# Tuning a minibinder against CheW, swap by swap

The target is the purine-binding chemotaxis protein CheW from a Polyangiaceae bacterium.

Target sequence: MTRAIGTPKRRSRLRHDPDRSLVGFIVADVHYAVRIETVREIIVPVPLAQLPHLPAAVAGVADHRGDVIPVIDLRKRFGAPEGEPSSRTKWILIRTPGGDLGLAVDSITDVFGTAGQPIRSAPNVDGAMEGVVLGVTSYEDSMVFVLDTSAFDGVVSAVDGGQKPNWKGEY

Starting binder: NKKKKKIKKLKKQAKLYYDFLMDVIEEILEKKGLKGNPKMKKKLKKEAMKMFKVFQPMLLQALKAQ

Predicted starting complex, target first:
């Protein structure tokens, strides 16, 4: 099967609204965003199952509408202090070239754009942040890291493609 | 010897990222007409340091993976 599931929605030129291009969130008091077109859904956390040999930043896997998706604990991914889950904790379900996954975040902030501050491309930092941070912008007087969701491609392939014993642990 | 060279390179890359964040701060201040405002600059530098601290563990993780 080489065809993507689902039919793309009709898109107007105004769907790429510069005021509604980013989904903002907080992890450990740092503001982040992802491009809205990568976001499939935002959900309340559900129970996680553990699997052997998951990457350290993967909190577990969840059943979402019959699909098994990995959920990344962004506090662990970014080496932040441990925090307490709260009623504000959400998962942002994103689509990457490697498949769908969830990002566990401390809270959702807003949907916003770059009309007031263009995204400044981050320098390529020799593998350390390659494919993780697209750049930096600002929103309501706070600096915001814009993430490159392709940085998580390896997570889907590492979590249960079923028969793949060759997990590499790359990120 | 190879470890020392890798660590030195990573420190240089970390400095480049820090300098980038400082440049972004100056652009924000300029666009808001707050160039030379110490209160806003201090706030933005505090935020940049939080972002930079996220970068440090990622550098260490990349070093260990090699």
């Amino acid at each position: 099967m080489t065809r993507a599931i689902g039919t793309p929605k009709r898109r107007s030129r105004l769907r790429h609204d510069p005021d509604r291009s980013l989904v903002g969130f907080i992890v450990a008091d740092v503001h982040y965003a992802v491009r809205i077109e990568t976001v499939r859904e935002i959900i309340v956390p559900v129970p996680l199952a553990q699997l052997p040999h998951l990457p350290a930043a993967v909190a577990g896997v969840a059943d979402h509408r019959g699909d098994v998706i990995p959920v990344i604990d962004l506090r662990k991914r970014f080496g932040a202090p441990e925090g307490e889950p709260s009623s504000r904790t959400k998962w942002i379900l994103i689509r990457t070239p490697g498949g769908d996954l969830g990002l566990a975040v401390d809270s959702i902030t807003d949907v916003f754009g770059t009309a007031g501050q263009p995204i400044r491309s981050a320098p390529n930092v020799d593998g350390a942040m390659e494919g993780v941070v697209l750049g930096v912008t600002s929103y309501e007087d706070s600096m915001v890291f814009v993430l490159d969701t392709s940085a998580f491609d390896g997570v889907v392939s590492a979590v249960d493609g079923g028969q793949k014993p060759n997990w590499k642990g790359e990120y | 010897n190879k470890k020392k060279k890798k660590i030195k390179k990573l420190k240089k890359q970390a400095k480049l990222y820090y300098d980038f964040l400082m440049d972004v701060i100056e652009e924000i201040l300029e666009k808001k007409g707050l160039k030379g405002n110490p209160k806003m600059k201090k706030k933005l530098k505090k935020e940049a340091m939080k972002m930079f601290k996220v970068f440090q563990p990622m550098l260490l993780q990349a070093l260990k993976a090699q």

Every structure and binding effect here is a model prediction, so experiments might tell a different story.

## Along the two helices

The first mutant pairs E27S, in binder helix 1, with F55Y, in helix 2. E27 forms a salt bridge with the target's R120, while F55 rests against its V125 and M129. If you make these swaps, predicted binding stays about level. S27 loses the bridge, and Y55 hydrogen-bonds to target Y32. Gain and loss may cancel, and the starting design remains the incumbent, the best so far.

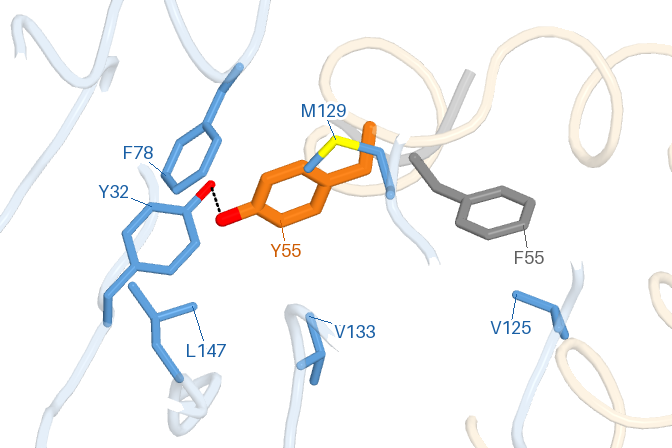
F55Y among target residues including Y32, F78 and M129, with the old side chain gray, the new one orange and the target blue. Here and below, any dashes link polar atoms that lie close in one sampled model; a bond that most other predictions lack is treated as absent in the text.

Next come M40A and M51N in helix 2, where M40 touches target D141 and M51 lies against target V136, M143 and F145. Modeled together, they appear to leave binding essentially unaffected. A40 has no lasting contact and N51 keeps only F145, suggesting that neither methionine is essential.

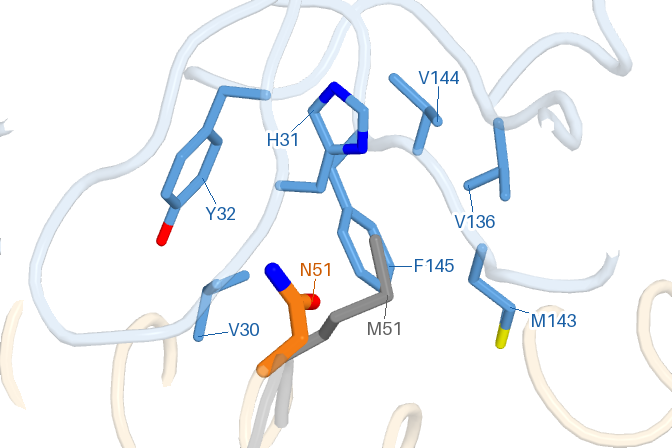
M51N beside target V136, M143 and F145.

K32N replaces a helix 1 lysine that forms a salt bridge with target D141. The variant shows roughly unchanged binding in the prediction. Asparagine only grazes D141, so this charge pair probably contributes little.

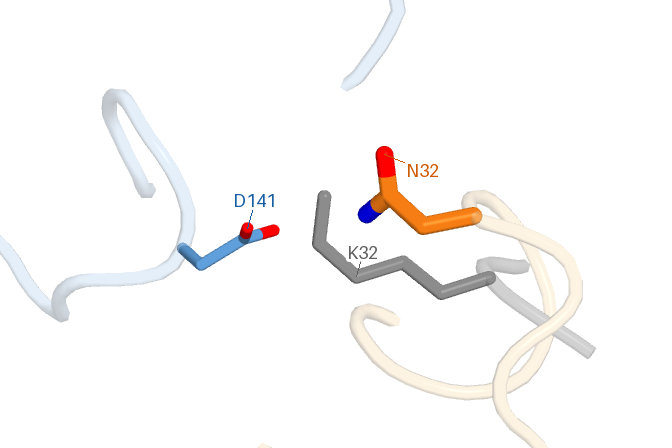
K32N next to target D141.

Q13I, E27S, I28Y and M51V arrive together. In helix 1, Q13 meets target V125 and D126, E27 meets target R120, and I28 meets target S138, while M51 covers the hydrophobic strand residues. Relative to the incumbent, this is predicted to be a poorer binder. The model cannot place it reliably, leaving no contacts to explain the loss.

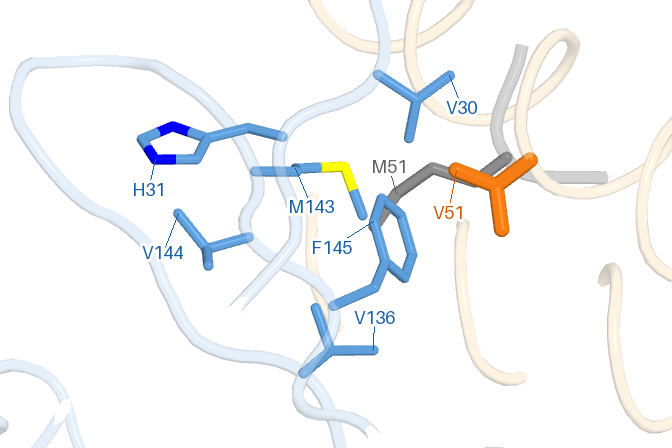
M51V with target V30, V136, M143 and F145.

E27D shortens the binder's acidic partner for target R120. Make this swap, and computed binding hardly moves. Aspartate keeps the salt bridge, so either length of acid seems to serve.

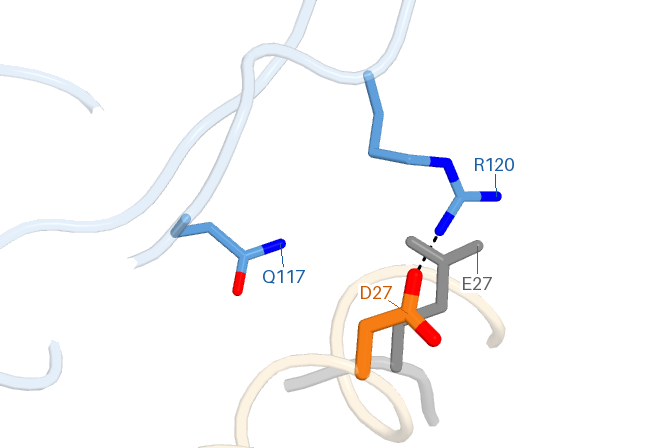
E27D near target Q117 and R120.

## The hydrophobic middle

I25W in helix 1 and M51V in helix 2 both replace residues that touch target M143. The modeled pair appears to impair binding, and again no dependable binding geometry emerges. M51V is common to both such mutants, but it is never tested alone. Since asparagine is tolerated there, lost bulk is not a sufficient explanation.

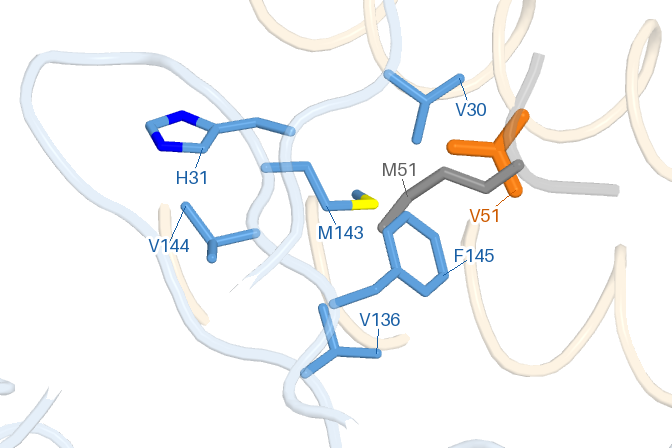
M51V and the target's V136, M143, V144 and F145.

M58L alters a helix 2 residue lying against target M129 and V132. This variant shows about the same predicted binding. Leucine retains V132, and a similar hydrophobic side chain is apparently enough. The incumbent is still the starting design.

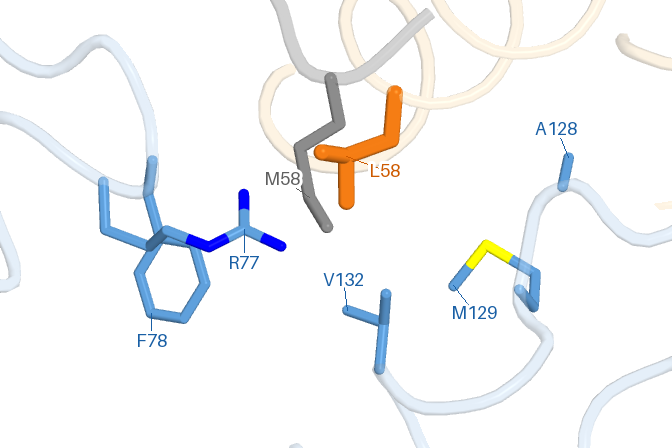
M58L among target F78, M129 and V132.

M51F puts an aromatic ring where the binder's methionine meets target V136, M143 and F145. Relative to the incumbent, it makes a far better binder in the model. The ring keeps F145 and reaches target V30, Y32, M129 and V133, while binder L21 also picks up F145. A broad, rigid side chain probably fills this hydrophobic, partly aromatic patch better than flexible methionine does. M51F is carried forward.

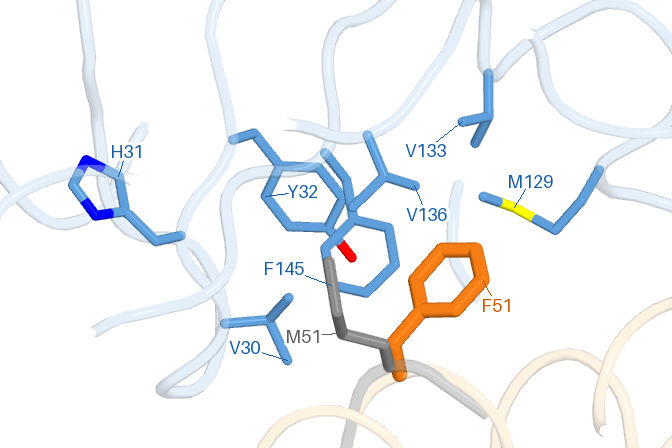
M51F with target V30, Y32, M129, V133 and F145.

## The surrounding loops and strand edges

Y17E and K32R both sit in helix 1. Y17 lies along the target loop at A122, P123 and V125, and K32 pairs with target D141. If you make both swaps, predicted binding goes down. R32 preserves the salt bridge, while E17 leaves A122 and P123 and hydrogen-bonds to the target backbone at A128 and M129. Trading a ring for a charge on this nonpolar surface is the likelier cause, though neither swap is isolated.

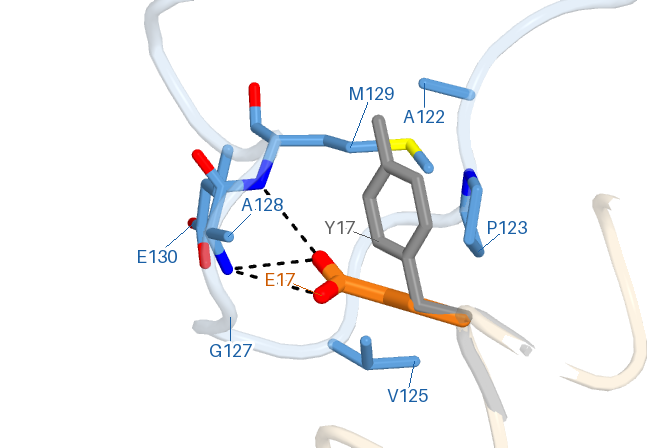
Y17E along target A122, P123, V125, A128 and M129.

The next mutant combines I28M, at the helix 1 contact with target S138, and P57N, at a helix 2 position with no regular partner. In the model, the pair appears to enhance binding. M28 extends to target M143, and N57 hydrogen-bonds to the backbone of target G79. Either contact could help, and removing proline may also steady the helix. Both swaps join the incumbent.

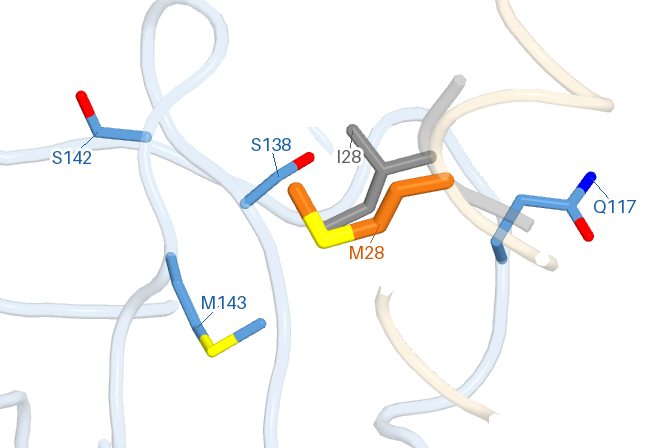
I28M beside target S138, S142 and M143.

Q13D changes a helix 1 glutamine that touches target V125 and D126 and hydrogen-bonds to the latter's backbone. The variant shows essentially unchanged computed binding and is not kept. D13 retains only V125, so that backbone bond looks dispensable.

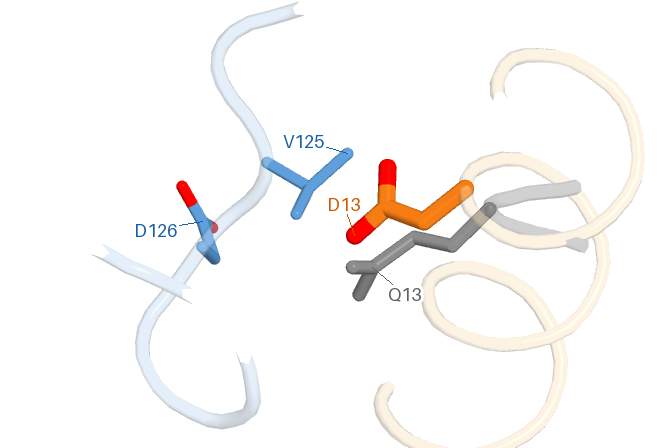
Q13D next to target V125 and D126.

D23Q and E47V affect different helices. D23, in helix 1, just brushes target R120, whereas E47 hydrogen-bonds to target S142 and the backbone of M143. Against the incumbent, the result is a poorer predicted binder. Q23 gains a hydrogen bond to R120, but V47 scarcely reaches the strand, and binder K43 loses its bonds to target D141 and S142. Valine's side chain cannot hydrogen-bond, and the loss of this polar network probably outweighs the gain.

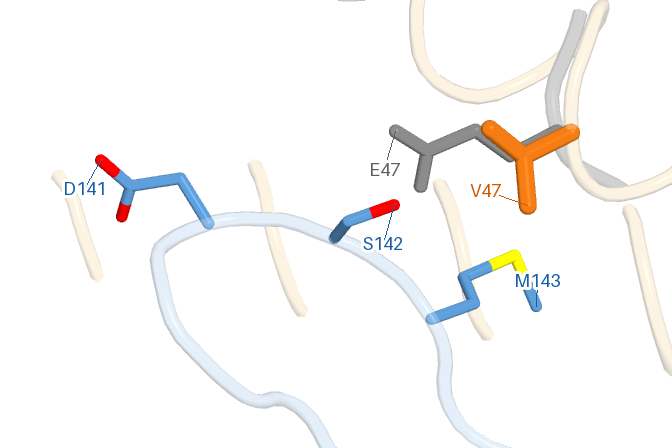
E47V facing target D141, S142 and M143.

L16H replaces the helix 1 leucine resting on target P123. With this swap, expected binding stays put, as does the incumbent. Histidine touches the same proline, suggesting some latitude in the chemistry here.

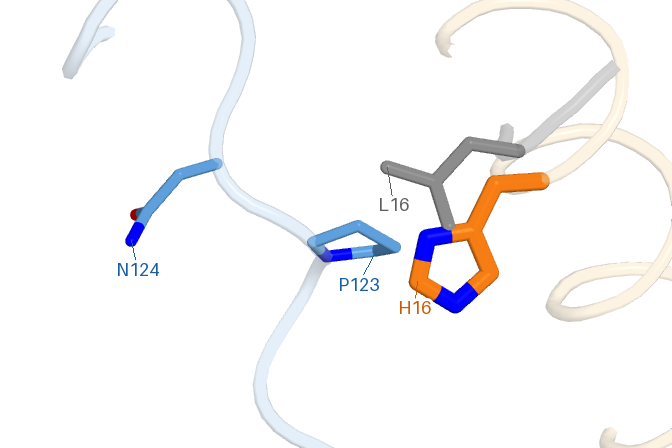
L16H near target P123 and N124.

## Across the binding face

Now F20W and K31D in helix 1 come with F55V and Q61M in helix 2. F20 lies over target residues R120 through P123 and V136, and F55 touches target V125 and M129. K31 and Q61 only skim target Q117 and G79, respectively. Modeled as a set, the swaps appear to enhance binding, and all four enter the incumbent.

W20 hydrogen-bonds to the backbone of target S121 and extends to G135 and F145, as suits a larger ring with an NH donor. D31 forms a salt bridge with target R120, V55 keeps target M129, and M61 settles against target G79. Several of these changes plausibly help, but none can be credited separately.

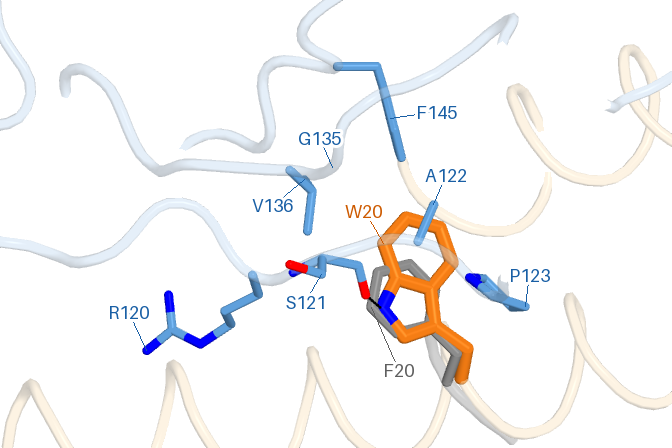
F20W among target S121, P123, G135, V136 and F145.

L21A, M40A, K43Q and E47M follow. L21, in helix 1, touches target F145. In helix 2, M40 touches target D141, while K43 and E47 hydrogen-bond along the target's D141 to M143 stretch. The variant shows reduced predicted binding. A21 loses F145, A40 and Q43 make no persistent contact, and M47 lies against the strand without hydrogen bonds. This echoes the mutant containing E47V, although the lost leucine contact could matter too.

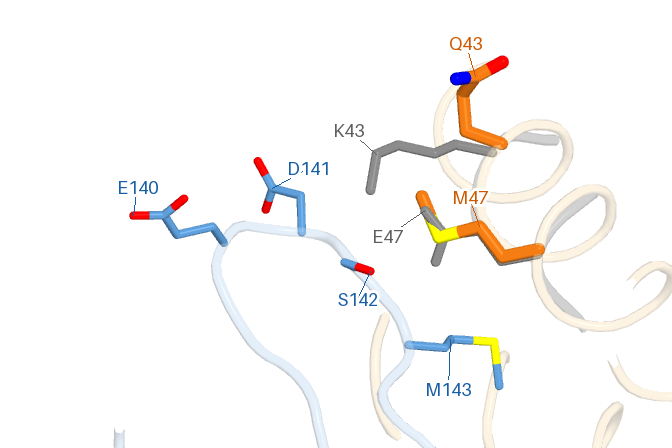
E47M and K43Q beside target D141, S142 and M143.

L44N and M58Y are both in helix 2, where L44 touches target M143 and M58 now sits among target F78, M129 and V132. Compared with the incumbent, they make a poorer binder in the model. Yet N44 gains a hydrogen bond to the backbone of target D141, and Y58 gains one to target R77. Elsewhere, binder K9 loses its salt bridge and Q13 a hydrogen bond, both with target D126. Polar groups may be costly to bury at these greasy sites, but the contacts do not settle the cause.

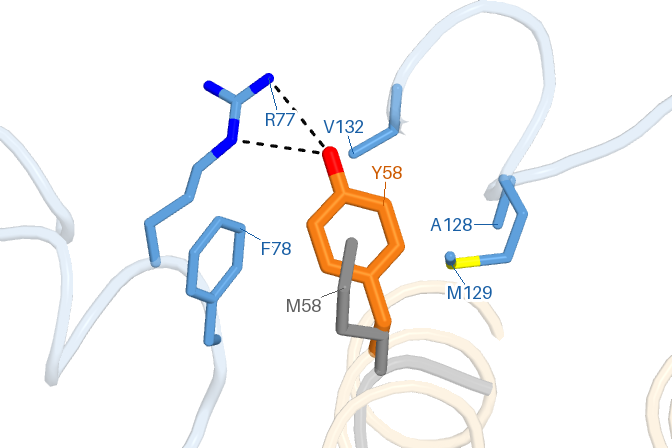
M58Y with target R77, F78, M129 and V132.

Another mutant combines Y17I, W20Y, E47Y and M58K. Y17 and W20 cover the target loop around P123, E47 bonds to target S142 and M143, and M58 occupies the patch around target F78. If you make all four swaps, predicted binding falls sharply. I17 retains only target V125, and Y20 makes backbone hydrogen bonds but loses target G135 and F145. Y47 gives up the glutamate's hydrogen bonds, and K58 brings a positive charge close to target R77. Lost packing, lost bonds and repulsion may all contribute.

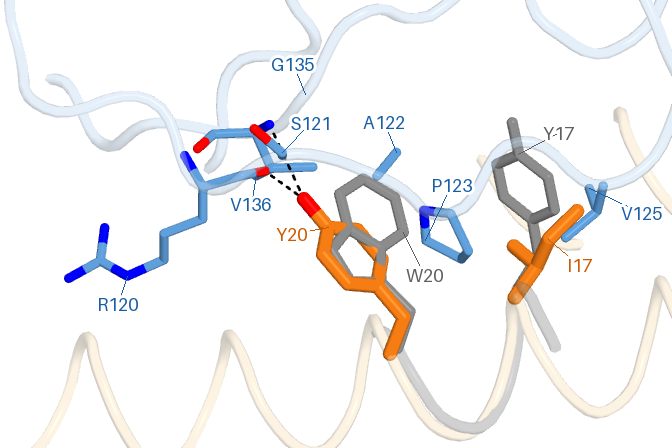
W20Y and Y17I along target R120, S121, P123, V125 and V136.

## What CheW asks of a binder

The best design carries F20W, I28M, K31D, M51F, F55V, P57N and Q61M. Its interface is modeled with confidence, and it is predicted to bind far better than the start.

Final binder: NKKKKKIKKLKKQAKLYYDWLMDVIEEMLEDKGLKGNPKMKKKLKKEAMKFFKVVQNMLLMALKAQ

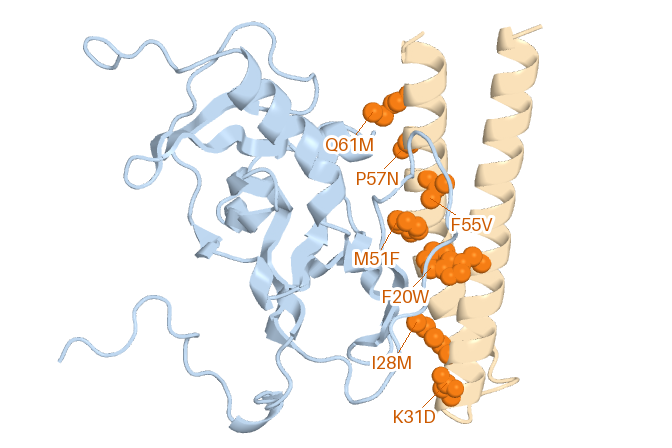
The final complex, with the target pale blue, the binder pale orange and the side chains that differ from the start as orange spheres.

The predictions most clearly favor phenylalanine at binder position 51, facing target V30, Y32, V133 and F145. Evidence from combined swaps also favors large aromatics at binder positions 17 and 20, along the target loop around P123, and a hydrophobic residue at 58, where methionine and leucine fare alike.

Around that core, the models favor keeping binder K43 and E47 as hydrogen-bonding partners for target D141 to M143. Methionine at binder positions 28 and 61, asparagine at 57 and an acid at 31 all accompany predicted gains, though their separate contributions are unknown. Binder positions 13, 16, 27 and 32 tolerate the single swaps tried.

The predictions lean against mutants that remove the ring at binder position 17, put a positive charge beside target R77, or strip the hydrogen bonds around target S142. A new hydrogen bond is no guarantee of progress, since several mutants gain one and are still predicted to bind less well.